# A minibinder at the helix-and-strand surface of a diguanylate cyclase

The target is a diguanylate cyclase from Gammaproteobacteria, an enzyme of the family that makes the bacterial messenger cyclic di-GMP.

Target sequence: MQQEYQRFVRSGNTVSLIMFDIDHFKKVNDTYGHQPGDDVIKSVASLVLETKRDIDIAGRYGGEEFGIILANTCADSAKVFAERLRQRVEQTVVDTGEHKIQFTISLGISEASSDIDNYKAWLKQADAALYASKRGGRNQSSVYKEGMEME

Starting 72-residue minibinder: RSLPKFFIFVDDNGNKFYPVRNKEEFIELFRKVYEKVKEEGNEIYSAAFLLLILFAYKVFGLDLDELFERIR

The two are predicted to dock like this:
Amino acid sequence: MQQEYQRFVRSGNTVSLIMFDIDHFKKVNDTYGHQPGDDVIKSVASLVLETKRDIDIAGRYGGEEFGIILANTCADSAKVFAERLRQRVEQTVVDTGEHKIQFTISLGISEASSDIDNYKAWLKQADAALYASKRGGRNQSSVYKEGMEME
Amino acid sequence: RSLPKFFIFVDDNGNKFYPVRNKEEFIELFRKVYEKVKEEGNEIYSAAFLLLILFAYKVFGLDLDELFERIR
């Protein structure tokens, strides 16, 4: 277990984490109902699949909350990816037949340190950057910088 | 009708995901991914391994030791 984790760390490859949320998703559900909200989630999932490379891994870990691991990707390159995804989401209209829904996402980005044993810190850094995007007005991506508020 | 709470995109045929409805199914997915990581040399499973470690902690509060205890 620790040996397999350490083997990955010793590879020396740069890896970035993106955490993102659908902006105002509660309002989408409150306005349109849960089925249209599920259609929004499916649309986001499709856009992630269309945008990522085969070696990147994405997942949904909450109702409106997603994470992406970008292999061999520094924070600056992860920012490019995050902005591409954000813009594709912003430009997408989810058509449920009864409604046409436009929405946005906010994203936080953190590059793993050379000490990947501190995965909890890596996660907290991405969460801090995500929080900064939401506080900055949503519909944006932010790379973690030392001194960001942890919430 | 509702989507699963968790799912992971695995590019086995380009676009697959594993719906996970509860903690037990999450732990089973982690076990399967861990077995694949031990086979070495696959960046996809290494990235999936990392994502699941992060999700285990964020969603369930399971640290790495607790997570591995559950799959033994």
């Amino acid at each position: 277990m620790q040996q397999e984790y350490q083997r990955f760390v010793r590879s020396g490859n740069t890896v970035s984490l993106i955490m993102f949320d659908i902006d105002h998703f509660k309002k989408v559900n409150d306005t349109y109902g849960h089925q249209p909200g599920d259609d929004v989630i499916k649309s986001v999932a499709s856009l992630v699949l269309e945008t990522k490379r085969d070696i990147d891994i994405a997942g949904r870990y909450g109702g409106e909350e997603f994470g992406i691991i970008l292999a061999n990707t520094c924070a600056d390159s992860a920012k490019v990816f995050a902005e591409r995804l954000r813009q594709r989401v912003e430009q997408t209209v989810v058509d449920t037949g009864e409604h046409k829904i436009q929405f946005t996402i906010s994203l936080g980005i953190s590059e793993a340190s050379s000490d990947i044993d501190n995965y909890k810190a890596w996660l907290k850094q991405a969460d801090a950057a995500l929080y900064a995007s939401k506080r900055g007005g949503r519909n944006q991506s932010s790379v973690y910088k030392e001194g960001m508020e942890m919430e | 009708r509702s989507l699963p709470k968790f799912f992971i995109f695995v590019d086995d045929n380009g676009n697959k995901f594993y719906p996970v409805r509860n903690k037990e199914e999450f732990i089973e997915l982690f076990r399967k991914v861990y077995e694949k990581v031990k086979e070495e040399g696959n960046e996809i499973y290494s990235a999936a391994f990392l994502l699941l470690i992060l999700f285990a902690y964020k969603v369930f509060g399971l640290d790495l030791d607790e997570l591995f205890e559950r799959i033994r």

The site spans target strands containing I57–R60 and F66–I69, the loop residue Y61, and helices bearing I41–L49 and Y119–D127. The binder pairs its first strand with the target's backbone and lays its second helix alongside. All structures and effects described here are computational predictions, untested by experiment. Each step mutates the baseline, the best design up to that point.

## Step 1: I44→M, F49→V, Y57→V

Together, I44→M, F49→V and Y57→V are predicted to impair binding severely. M44 trades the target's D54 and I55 for I57, while V49 loses target Y5. V57 still reaches target Y119, but not K120 or L123. Replacing two rings with short branches probably leaves too little surface covered, though no single mutation can be blamed.

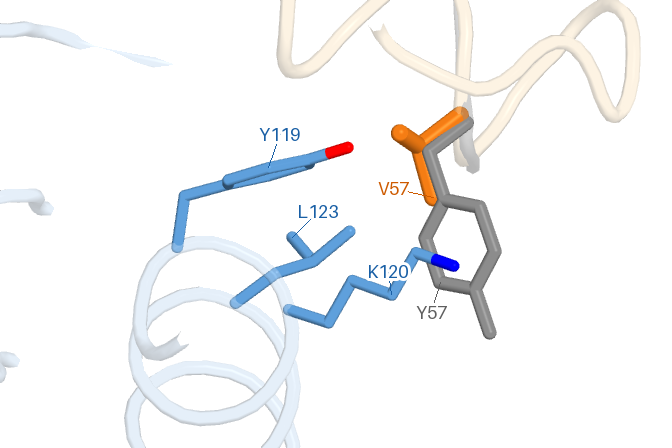
Y57→V beside target Y119, K120 and L123, with the old side chain gray, the new one orange and target residues blue. Throughout, dashed lines are the polar contacts of just the one model drawn; the text follows the consensus of the predictions, so the two can differ.

## Step 2: E43→Q, A47→L

E43→Q with A47→L leaves predicted binding about the same. Q43 gives up the hydrogen bond to target N72, and L47 keeps target I57 while exchanging I69 for A71. Binder L50 picks up I69, so nonpolar contact is mostly redistributed. The baseline stays.

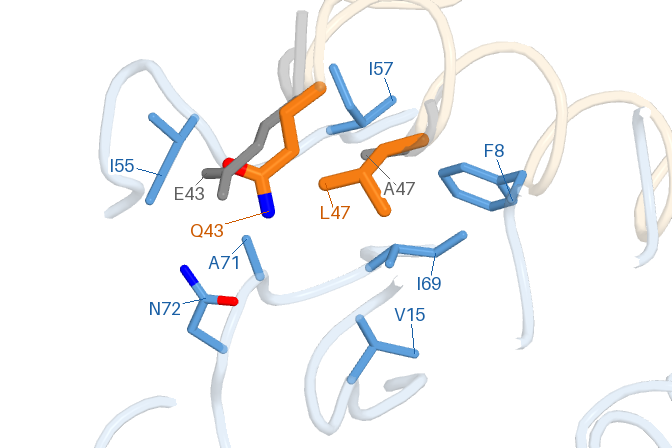
A47→L and E43→Q near target I57, I69, A71 and N72.

## Step 3: F49→V, L54→F

With F49→V and L54→F, the design is less likely to bind, by the model. V49 touches target F8 instead of Y5. L54 nestles among target L17, Y119 and W122, whereas the phenylalanine turns toward M19, Y61 and L123, and binder K58 loses L123. The ring may fit the leucine's niche poorly.

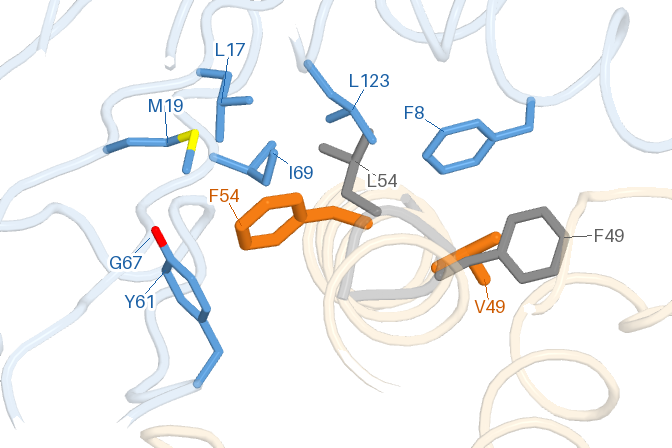
L54→F and F49→V with target F8, L17, M19, Y61 and L123.

## Step 4: L3→I, L50→H

The combination of L3→I and L50→H is expected to hurt. I3 retains target I41 and K42 but loses D38. H50 leaves target F8 and I116 for W122, bringing a polar ring into largely hydrophobic surroundings, a plausible cost.

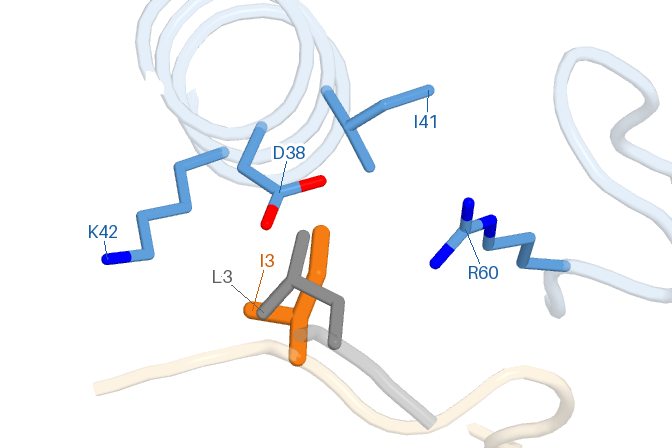
L3→I beside target D38, I41, K42 and R60.

## Step 5: Y34→L, D65→W

Y34→L and D65→W are predicted to impair binding. The tyrosine in the binder's first helix rests against target E4, which leucine does not reach. D65, in the third helix, only grazes target M1, and tryptophan finds no lasting partner. A large hydrophobic group left exposed would offer nothing in return for the lost contact.

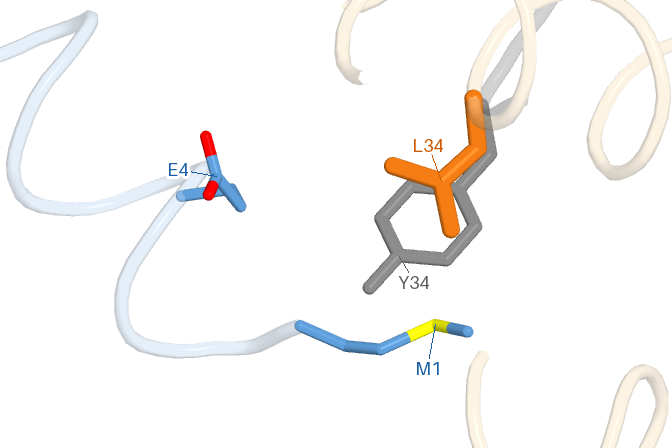
Y34→L near target M1 and E4.

## Step 6: E40→R, V59→E, F68→Y

No appreciable change in binding is predicted for E40→R, V59→E and F68→Y, so none is kept. Position 40 remains off the interface, E59 only skims target Y61, and Y68 reaches target M1. The backbone hydrogen bond from binder F7 to target R60 disappears as one from binder L3 appears, perhaps compensating.

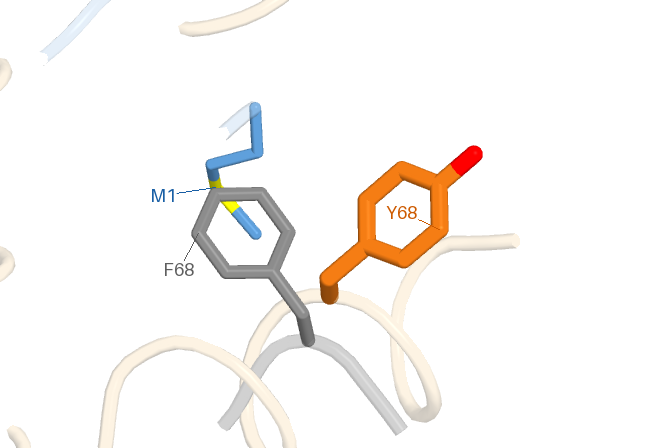
F68→Y beside target M1.

## Step 7: A48→L, L50→F, D65→Y

A design carrying A48→L, L50→F and D65→Y is less likely to bind, by the model. L48 meets target I57, as alanine does, and Y65 merely brushes target M1. F50 moves from target F8 and I116 to Y5 and V9, while binder F55 loses target G67. Extra bulk may unsettle the helix, and both rings tried at position 50 abandon the leucine's partners.

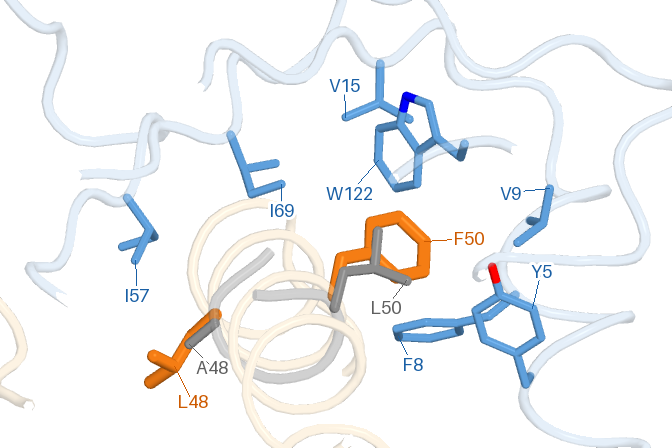
L50→F and A48→L with target Y5, F8, V9 and I57.

## Step 8: P4→H, N15→L

P4→H with N15→L is expected to make little difference, and the baseline stands. H4 preserves the hydrogen bond to target R60, a main-chain interaction that does not require proline. L15 loses the asparagine's contact with target L49 at no evident net cost.

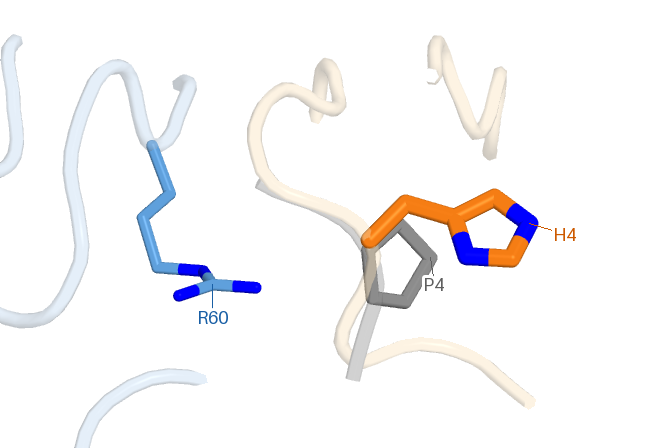
P4→H beside target R60.

## Step 9: E40→I, K58→T

E40→I and K58→T are expected to hurt greatly. Position 40 again makes no steady target contact. T58 still touches target Y61 and L123, but this short, neutral side chain cannot replace the lysine's salt bridge to target D127. That loss is the likeliest cause, although isoleucine at 40 could also affect the binder's own fold.

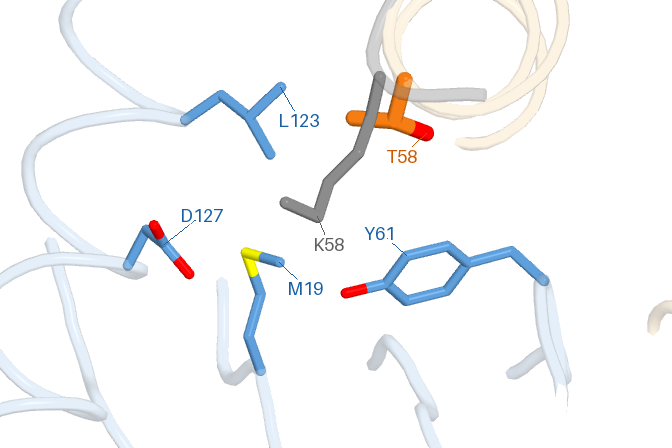
K58→T with target Y61, L123 and D127.

## Step 10: F9→I, R21→Y

F9→I and R21→Y are predicted to improve binding, and both enter the baseline. On the binder's first strand, I9 keeps the backbone hydrogen bond to target A58 and the contacts with A45, L49 and G59, and adds V48 and F66. Binder F7 gains target I41 and F66, and binder D11 no longer crowds the like-charged target D54.

Isoleucine favors strands, and its compact shape may let this one seat more closely. The loop residue at 21 stays clear of the target, but its share of the gain is not isolated.

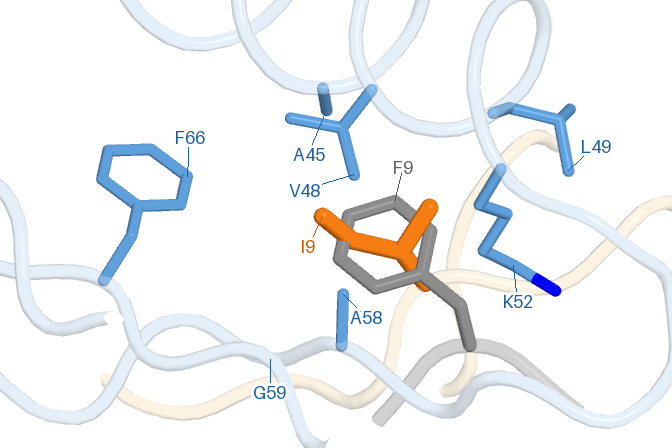
F9→I among target A45, V48, L49, A58, G59 and F66.

## Step 11: F7→P, L54→I

Introducing F7→P and L54→I makes the design far less likely to bind, by the model. Proline lacks an amide hydrogen for strand pairing, and the backbone bond to target R60 goes, along with the ring's contacts to I41, A45 and F66. Binder I9 also loses target A45, V48 and L49, suggesting that the strand loosens. I54 keeps target Y119 and gains L123 but, like the earlier phenylalanine, misses L17 and W122.

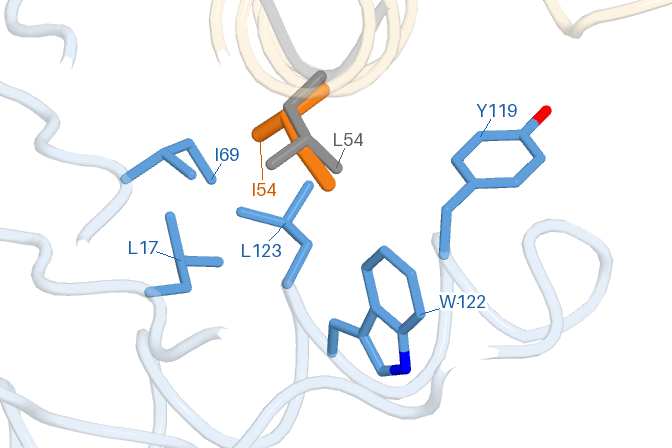
L54→I with target L17, Y119, W122 and L123.

## Step 12: F6→E, F55→N, V59→I

F6→E, F55→N and V59→I are predicted to impair binding sharply. All three original residues touch target Y61. I59 still does, but E6 lets go, and N55 hydrogen-bonds to it while giving up target G59, R60 and G67. The binder shifts, with its L3 leaving target D38, I41 and K42. A new salt bridge from binder K58 to target E65 apparently cannot offset the lost aromatic cover.

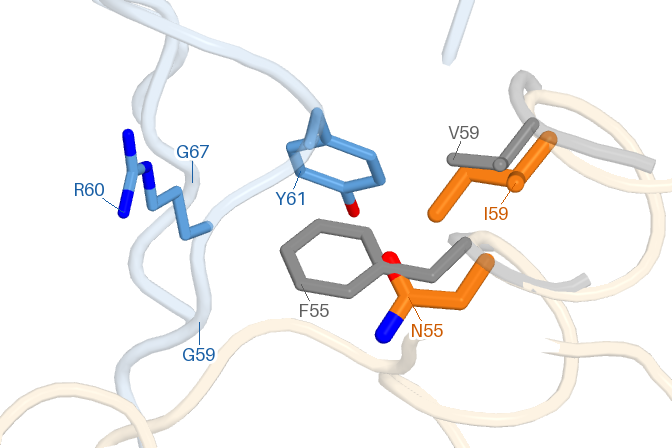
F55→N and V59→I near target G59, R60, Y61 and G67.

## Step 13: F6→M, N13→Q, K38→I

F6→M, N13→Q and K38→I are expected to help, and all three join the baseline. Flexible, nonpolar M6 maintains the contact with target Y61 that glutamate loses. Positions 13 and 38 have no steady target partner immediately before or after the change, and binder K16 loses target L49. These contacts do not explain the gain.

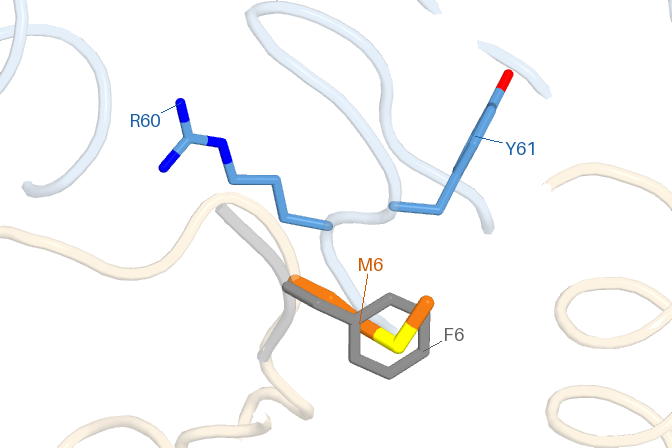
F6→M beside target R60 and Y61.

## Step 14: S46→I, L64→K

Predicted binding is essentially unchanged by S46→I and L64→K, which are not retained. I46 touches target F8, as serine does. K64 keeps the contact and backbone hydrogen bond with target Y119 and adds a salt bridge to D117. An exposed ion pair competes with water, which may be why it brings no clear benefit.

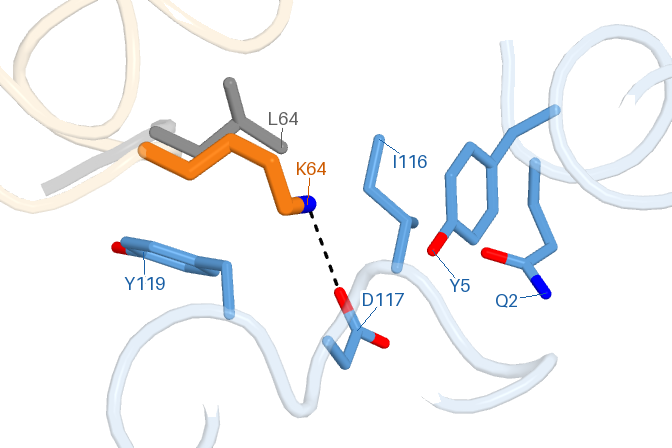
L64→K with target D117 and Y119.

## Step 15: K5→R, D11→E

K5→R and D11→E are expected to be neutral, leaving the baseline in place. Both conserve charge and their own contacts: R5 keeps a backbone hydrogen bond to target G62, and E11 stays against target L49.

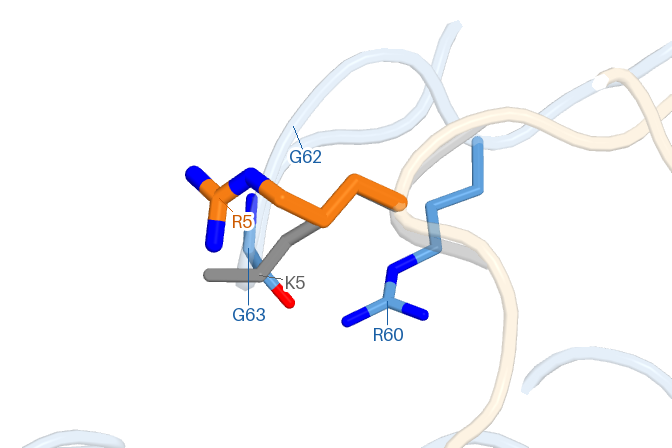
K5→R near target R60, G62 and G63.

## Step 16: D12→W, Y57→L

With D12→W and Y57→L, the design is about as likely to bind, by the model, and neither mutation is adopted. Position 12 remains away from the target. L57 loses target Y119, as does binder L54, but holds K120 and L123, the partners valine misses. Reach may matter more here than aromaticity.

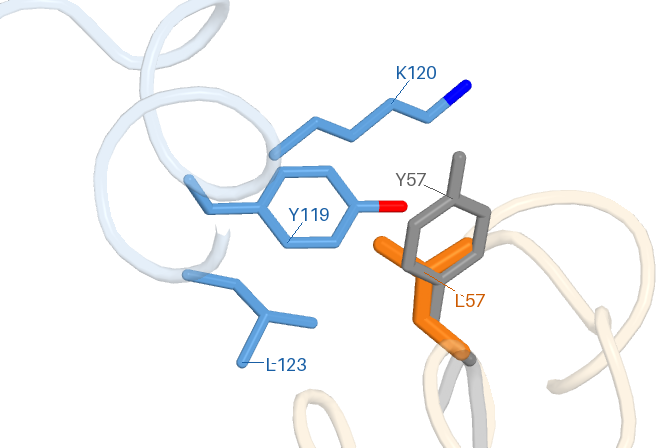
Y57→L beside target Y119, K120 and L123.

## The final design

The best design comes from step 13 and carries F6→M, F9→I, N13→Q, R21→Y and K38→I. It is predicted to bind far better than the starting design, with a confidently modelled interface.

Final sequence: RSLPKMFIIVDDQGNKFYPVYNKEEFIELFRKVYEKVIEEGNEIYSAAFLLLILFAYKVFGLDLDELFERIR

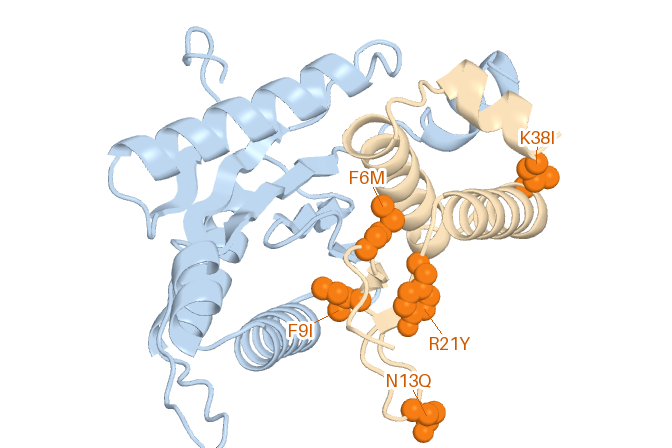
The final complex, with the target pale blue, the binder pale orange and side chains that differ from the start as orange spheres.

## What this target wants

Because the mutations come in groups, preferences at single positions remain inferences. The predictions favor a binder strand paired with target A58 and R60, with phenylalanine at binder position 7 and isoleucine at 9 covering the hydrophobic patch around target A45. A nonpolar residue such as methionine at binder position 6 suits target Y61.

Along the binder's second helix, they favor leucine at 50 near target F8, leucine at 54 among target L17, Y119 and W122, and phenylalanine at 55 over target G59–Y61. Tyrosine or leucine at 57 reaches target K120 and L123, and lysine at 58 pairs with target D127.

The modelled outcomes argue against proline in the paired strand, rings at 50 or 54, polar replacements at 6 and 55, and short side chains at 49, 57 or 58. Added bulk or charge at the rim brings no reliable predicted gain.